# Mutating a nanobody against the toxin RelE

The target is RelE, the toxin of a bacterial addiction module.

Target sequence: MSEPPDPDFYTIEVEPEVRTWLATLSLPDYRAAERFADRLAIDGPAMPFPLASHLGDGLRELRIGPMRVTYWFAPQRRAVLLTVFRKTRMRERDEVLRAQRARKLCEAEHTPADEHALYSRDEEA

Starting nanobody: DVQLQASGGGSVQAGGSLRLSCVASQNITKFKAIGWYRQVPGSQRERVALIFNDLITIAGSVEGRFTISRDNAKNSIYLQMNNLKPEDSAVYYCRASGRTAYWGQGTQVTVSS

Folding the sequences together gives this model.
């Protein structure tokens, strides 16, 4: 088993949907998302509004410009990024339900380290 | 094993400045996070300033007054503390995050009014 992470920081893991989205971003947009993920690693549950907000039942979202990245805190000090969507006028009920479903699947069965690795892009200017 | 040596503390009048230094025994570019924490007796250590990857974060209570920087060639990080206030009085610790946390021994900062 992996050694426990540094207790001062969370490990950020990404589900395939979020990994795919990150790979589509321009370099500036990727760096913005990376800064949010780094802040989440630093602040964990204390990450404040308007950077993050609660969606109910343990689900939360990062508020990255027009985009919302849903996440939840899994055991062993992990924050798992589940889904991504564009905010329109208000938080979409369907998107929240979809994210809750993704969270339950993530929670139920898989070993987190082998399937939820932090994606990191090396990009040229 | 990593050793961190903190220095630069001292006594200063309110409004003054100090620069803290922390020298690591290993290449500091190997650490995902390195920064400064402070502790007043009877309280928990609080994060003051951090370099995490390339993200710099500064605690709100010192934003605009404190600046963190590093010199990779000297395996050192610095905390420039300007416009010091009595509430900044504390023991300041540098910290590096590898597989475990490594702490410096601390350096006392005392700000008199």
């Amino acid at each position: 088993m992996s050694e426990p992470p540094d207790p001062d920081f969370y490990t950020i893991e990404v589900e395939p949907e979020v990994r795919t989205w990150l790979a589509t971003l321009s370099l500036p947009d990727y760096r913005a998302a990376e800064r949010f993920a780094d802040r989440l690693a630093i602040d964990g549950p204390a990450m404040p509004f308007p950077l993050a907000s609660h969606l109910g039942d343990g689900l939360r979202e990062l508020r990255i410009g027009p985009m919302r990245v849903t996440y939840w805190f899994a055991p062993q000090r992990r924050a798992v990024l589940l889904t991504v969507f564009r905010k329109t006028r208000m938080r979409e009920r369907d998107e929240v339900l979809r994210a809750q479903r993704a969270r339950k699947l993530c929670e139920a069965e898989h070993t987190p380290a082998d399937e939820h690795a932090l994606y990191s892009r090396d990009e040229e200017a | 094993d990593v050793q961190l040596q903190a220095s630069g503390g001292g006594s200063v009048q309110a409004g003054g400045s100090l620069r803290l230094s922390c020298v690591a025994s290993q290449n500091i570019t190997k650490f995902k996070a390195i920064g400064w924490y402070r502790q007043v007796p009877g309280s928990q250590r609080e994060r003051v300033a951090l370099i995490f990857n390339d993200l710099i974060t500064i605690a709100g209570s010192v934003e605009g007054r404190f600046t963190i920087s590093r010199d990779n060639a000297k395996n050192s990080i610095y905390l420039q503390m300007n416009n010091l206030k009595p509430e900044d009085s504390a023991v300041y610790y540098c910290r590096a995050s590898g597989r475990t946390a490594y702490w410096g021994q601390g350096t006392q900062v005392t700000v008199s009014s």

The site on RelE combines an acidic loop (Glu3 to Phe9), a helical face (Arg35, Asp38, Arg39, Ala41, Ile42) and Tyr119. Numbering runs sequentially along each chain, without an antibody scheme. None of these nanobodies was made or assayed, so every structure and outcome is a prediction.

Mutations are always in the nanobody. Each step is compared with the parent sequence, the best design so far.

## A33I/F52Y/S97N

What does one mutation in each CDR loop do? The variant scores far below the parent sequence. Ala33, Phe52 and Ser97 all originally touch RelE's Phe9, and afterwards no reliable binding position emerges. Added bulk may crowd Phe9, but no single mutation can be blamed.

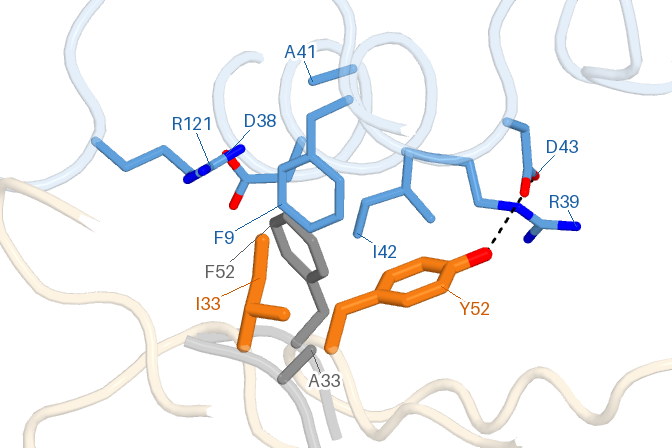
F52Y and A33I near RelE's Phe9, Asp38 and Ile42, with old side chains gray, new ones orange and target residues blue. These views use one predicted model apiece and draw its polar contacts as dashes; only those that persist from model to model count as bonds in the text.

## S97L

How does leucine fare at CDR3 position 97? It scores below the parent sequence. Ser97 hydrogen-bonds to RelE's Asp6 and rests against Phe9. Leucine is larger and has no hydroxyl to offer the carboxylate, which may explain why its complex is uncertain.

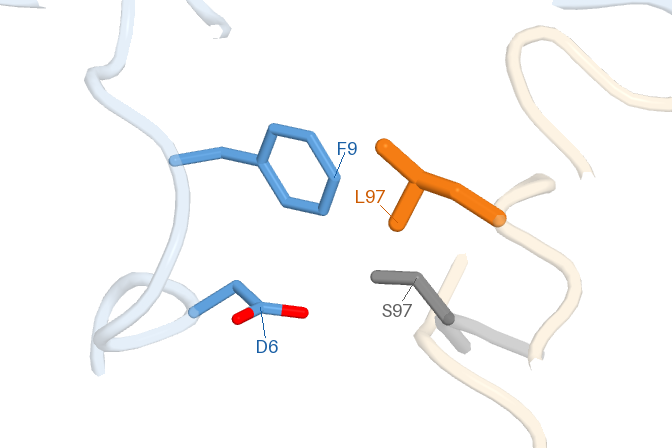
S97L beside RelE's Asp6 and Phe9.

## L50P/F52T/L55Q

What follows from three mutations in CDR2? The design falls far below the parent sequence, with no convincing placement. Leu50 and Phe52 cover RelE's Phe9 and Ile42, while Leu55 lies along the helix. Smaller or more polar replacements probably weaken this hydrophobic patch, and proline may distort the backbone.

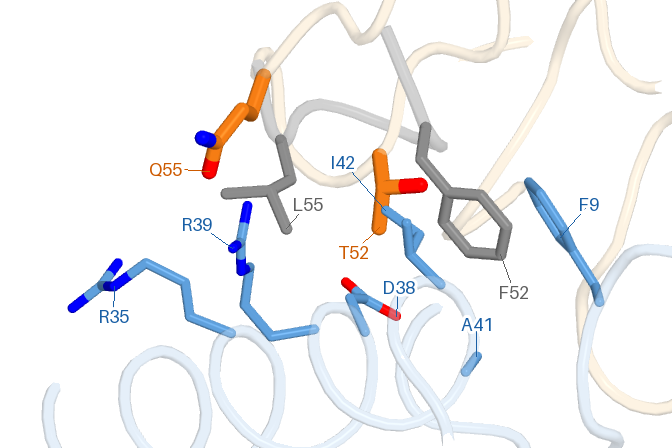
F52T and L55Q near RelE's Phe9, Asp38, Arg39 and Ile42.

## R95N

And asparagine at CDR3 position 95? It scores about level with the parent sequence, which is retained. Arg95 forms a salt bridge with RelE's Asp6, whereas Asn95 rests on Pro7 in a shifted complex. The framework's Tyr37 and Arg47 lose their hydrogen bond and salt bridge to Asp8. New packing on RelE's Pro4 and Pro7 apparently compensates.

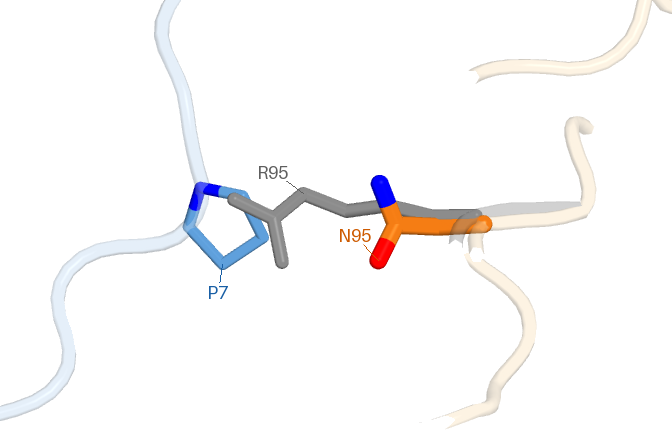
R95N near RelE's Pro7, with the old nanobody laid onto the new pose.

## A33L/T57A/R99H

Where does this trio, spanning the three CDRs, land? Far below the parent sequence, without a dependable complex. Thr57 and Arg99 only graze RelE, but Ala33 sits against its Phe9. Leucine may be too large there, though this step does not isolate it.

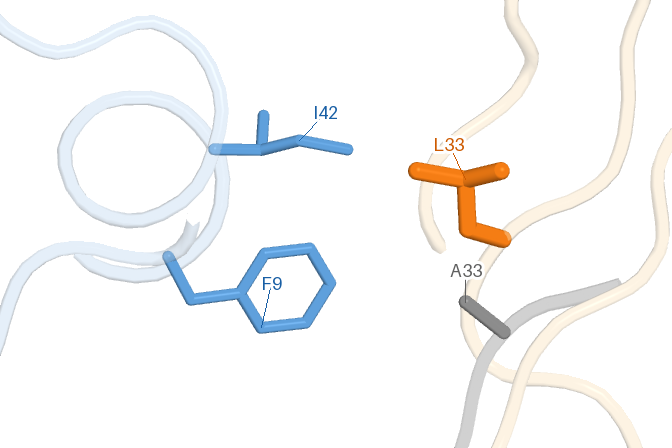
A33L beside RelE's Phe9 and Ile42.

## F52Y

What happens with tyrosine at CDR2 position 52 alone? The variant scores above the parent sequence and replaces it. Like phenylalanine, Tyr52 packs against RelE's Phe9, Asp38, Ala41 and Ile42, and the nanobody's Arg99 now leans on Glu3. A hydroxyl may suit this partly polar surface, but it makes no evident hydrogen bond. The first step's loss therefore probably involves A33I or S97N.

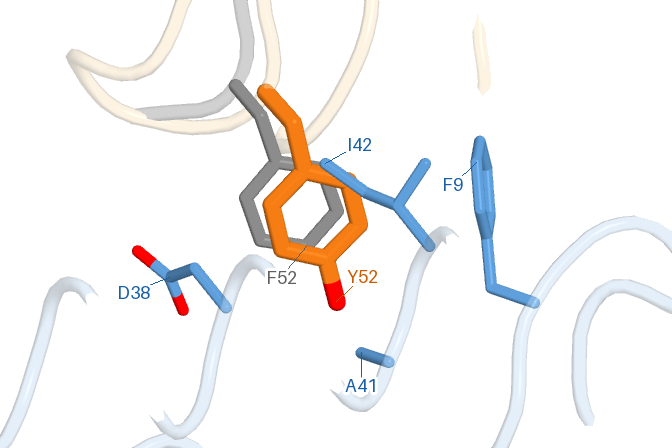
F52Y among RelE's Phe9, Asp38, Ala41 and Ile42.

## L50P/N53D/T57S

How do these CDR2 mutations compare? They score far below the parent sequence, and the nanobody cannot be placed with confidence. Asn53 hydrogen-bonds to RelE's Asp38, which an aspartate would likely repel. Proline also removes the leucine covering Phe9 and Ile42, while Thr57 has little contact to lose.

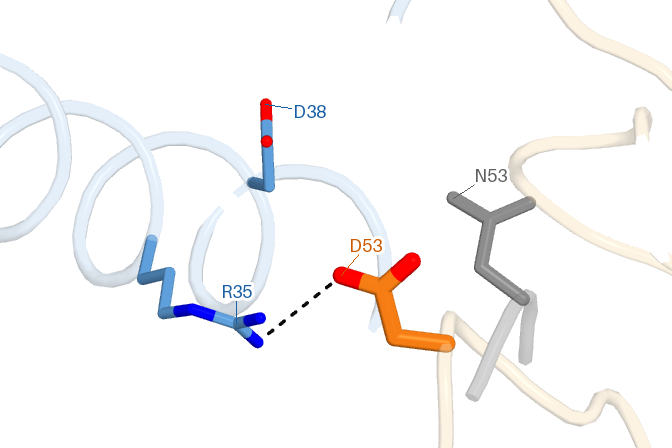
N53D near RelE's Arg35 and Asp38.

## K32R/T57V/G98R

What comes of two arginines and a valine? Together they score above the parent sequence, and all are carried forward. Arg32 brushes RelE's Ser120, Val57 grazes Ile42 much as threonine did, and Arg98 finds no stable partner. The nanobody's Leu55 even loses its packing on Ile42. Extra positive charge may suit the acidic target, but the contacts do not explain the gain.

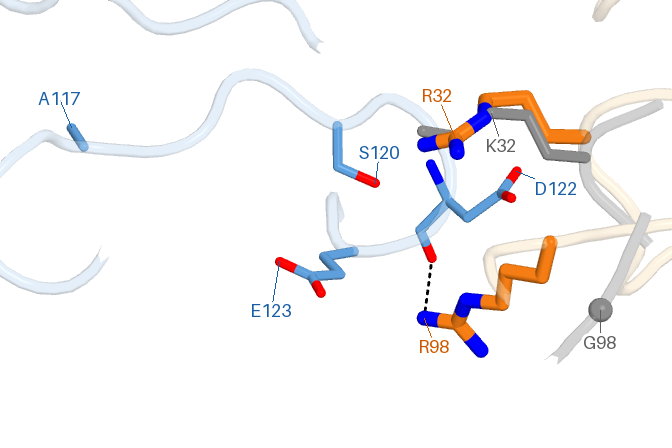
K32R and G98R near RelE's Ser120, Asp122 and Glu123.

## K30I/A33V/Y52I

What about three branched hydrophobic residues in CDR1 and CDR2? This design scores far below the parent sequence, and its placement is unresolved. Lys30 has no lasting contact, so the likelier causes are valine crowding RelE's Phe9 or the loss of Tyr52's broad ring between loop and helix.

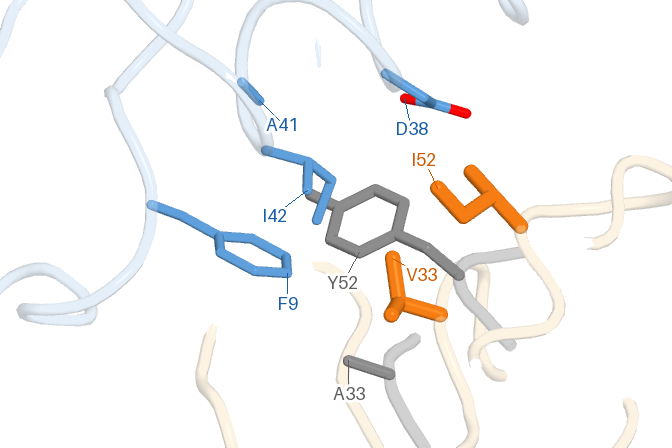
Y52I and A33V near RelE's Phe9, Asp38, Ala41 and Ile42.

## D54N/R95D/R98T

How does the nanobody respond to three charge changes? It drops far below the parent sequence. Asn54 removes a like charge near RelE's Asp38, but Asp95 gives up the salt bridge to Asp6, and position 98 still touches nothing steadily. The complex shifts, breaking the nanobody's hydrogen bonds from Tyr37 to Asp8 and Ser97 to Asp6. Since neutral Asn95 is tolerated alone, repulsion from the acidic loop is a plausible cause.

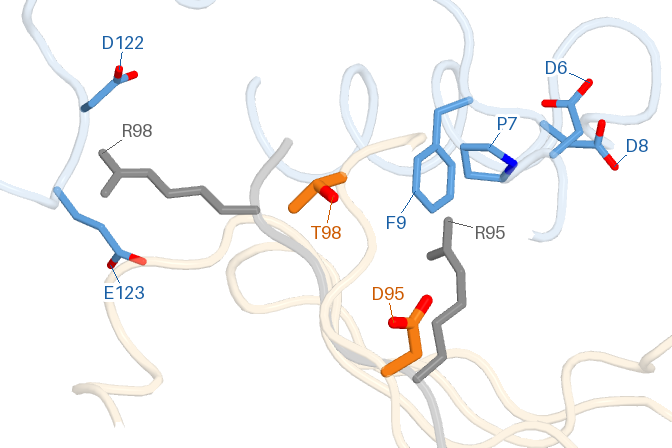
R95D and R98T with RelE's Asp6, Asp8, Asp122 and Glu123.

## L50D/Y52E/R98H

What do two acids in CDR2 and a histidine in CDR3 yield? A score far below the parent sequence, and no trustworthy complex. Carboxylates replace the side chains covering RelE's Phe9 and Ile42, and burying them near Asp38 is probably costly. Arg98 has no steady contact to forfeit.

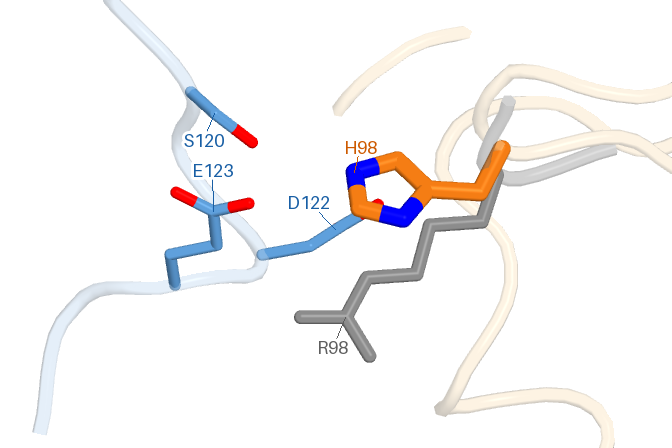
R98H near RelE's Ser120, Asp122 and Glu123, with the variant laid onto the earlier pose.

## R32H/Y52D/R99G

And histidine, aspartate and glycine across the CDRs? The combination scores far below the parent sequence, leaving the binding position uncertain. Arg32 merely brushes RelE, but Gly99 cannot keep arginine's salt bridge to Glu3. Asp52 trades the central ring for a charge likely to repel RelE's Asp38.

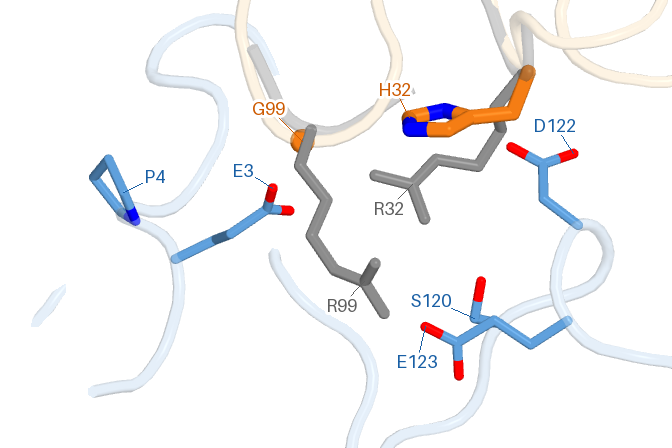
R32H and R99G with RelE's Glu3, Pro4 and Ser120, the variant laid onto the earlier pose.

## A33I/L55Q/S97N

How do these earlier mutations behave when regrouped? They score far below the parent sequence and give no reliable complex. Ile33 may crowd RelE's Phe9, Gln55 makes the packing on Asp38 and Arg39 more polar, and Asn97 may not reproduce serine's hydrogen bond to Asp6. Their separate effects remain unknown.

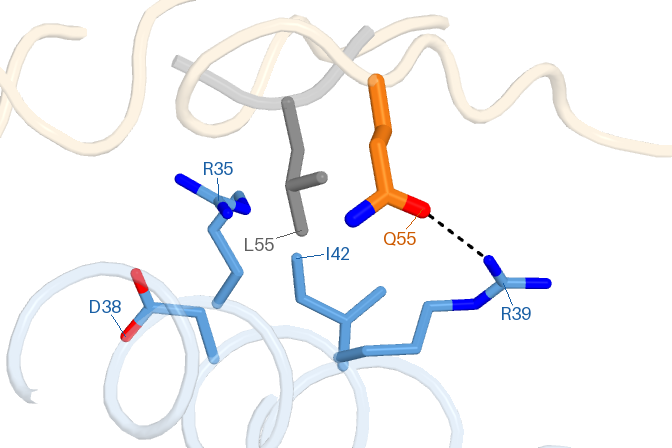
L55Q near RelE's Arg35, Asp38, Arg39 and Ile42.

## I34L/R99N/A101P

What is the effect of one CDR1 and two CDR3 mutations? The variant scores above the parent sequence and takes its place. Position 99 exchanges its salt bridge to RelE's Glu3 for a backbone-to-backbone hydrogen bond with Asp6. Pro101 packs on RelE's Pro7, where alanine made no steady contact. Residue 34 stays out of the interface, and the nanobody's Tyr37 loses packing on Asp8. A closer CDR3 fit may account for the gain, though credit is shared.

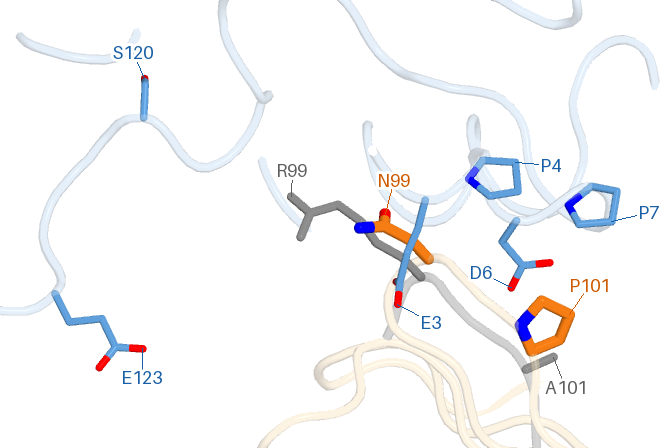
R99N and A101P near RelE's Glu3, Asp6 and Pro7.

## L50I/Y52W/N99Y

Where do an isoleucine and two aromatic residues leave the design? It scores below the parent sequence. Trp52 keeps tyrosine's packing and hydrogen-bonds to RelE's Asp38, and the framework's Arg47 regains a salt bridge to Asp8. However, Ile50 misses Ile42, the nanobody's Asn53 leaves Asp38, and Tyr99 swaps the backbone bond to Asp6 for packing on Glu3. These losses seem to outweigh the gains.

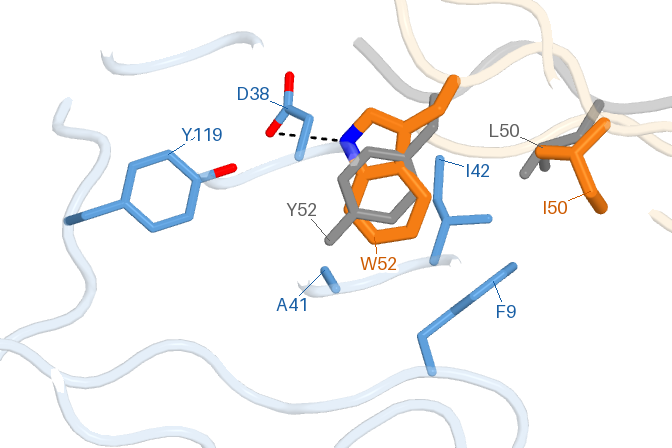
Y52W and L50I near RelE's Phe9, Asp38 and Ile42.

## R95N/N99F/Y102I

What results from these three CDR3 mutations? The design scores far below the parent sequence. Asn95 barely reaches RelE's Pro7, giving up salt bridges to Asp6 and Asp8. Phe99 loses the backbone bond, and position 102 remains without steady contact. The complex shifts, and the nanobody's Tyr37 and Ser97 lose their hydrogen bonds. New packing on RelE's Pro4, Pro5 and Asp6 apparently cannot compensate.

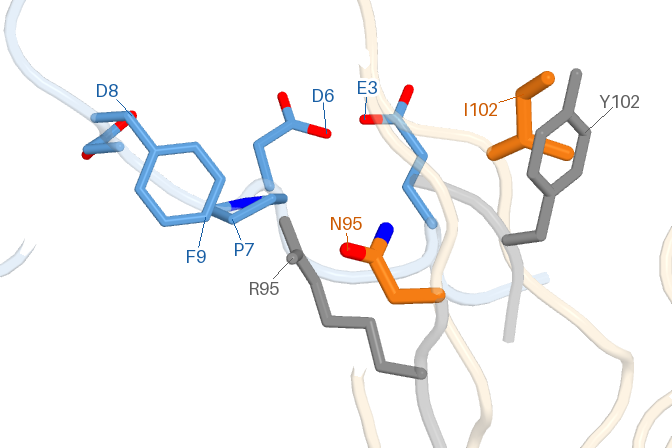
R95N and Y102I with RelE's Asp6, Pro7 and Asp8.

## What RelE wants from a binder

The best design carries K32R/I34L/F52Y/T57V/G98R/R99N/A101P. It scores far above the start, with a moderately confident predicted interface.

Final nanobody: DVQLQASGGGSVQAGGSLRLSCVASQNITKFRALGWYRQVPGSQRERVALIYNDLIVIAGSVEGRFTISRDNAKNSIYLQMNNLKPEDSAVYYCRASRNTPYWGQGTQVTVSS

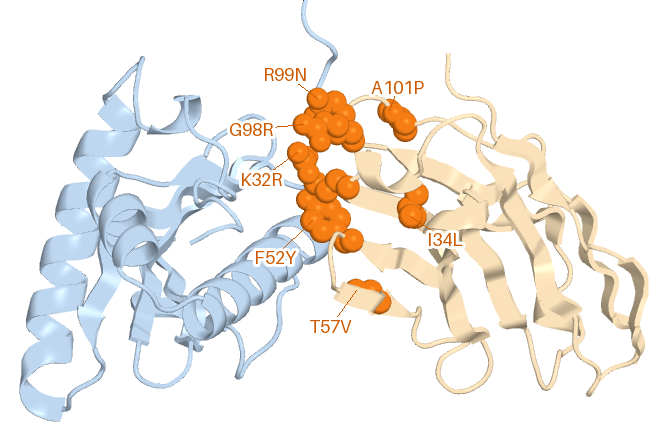
The final complex, with RelE pale blue, the nanobody pale orange and its mutated side chains as orange spheres.

The predictions favor hydrophobic cover for RelE's Phe9 and helix: a small Ala33, leucines at 50 and 55, and an aromatic ring at 52. Tyrosine there is the only gain traced to a single mutation. They also favor polar partners for RelE's aspartates, with Asn53 at Asp38, Tyr37 at Asp8, Ser97 and the backbone of Asn99 at Asp6, and Arg95 bridging Asp6 and Asp8. Pro101 adds packing on Pro7.

They disfavor leucine at 97. On the weaker evidence of combined mutations, they also argue against larger residues at 33, proline at 50, non-aromatic residues at 52, glutamine at 55, and acids at 50, 52, 53 or 95.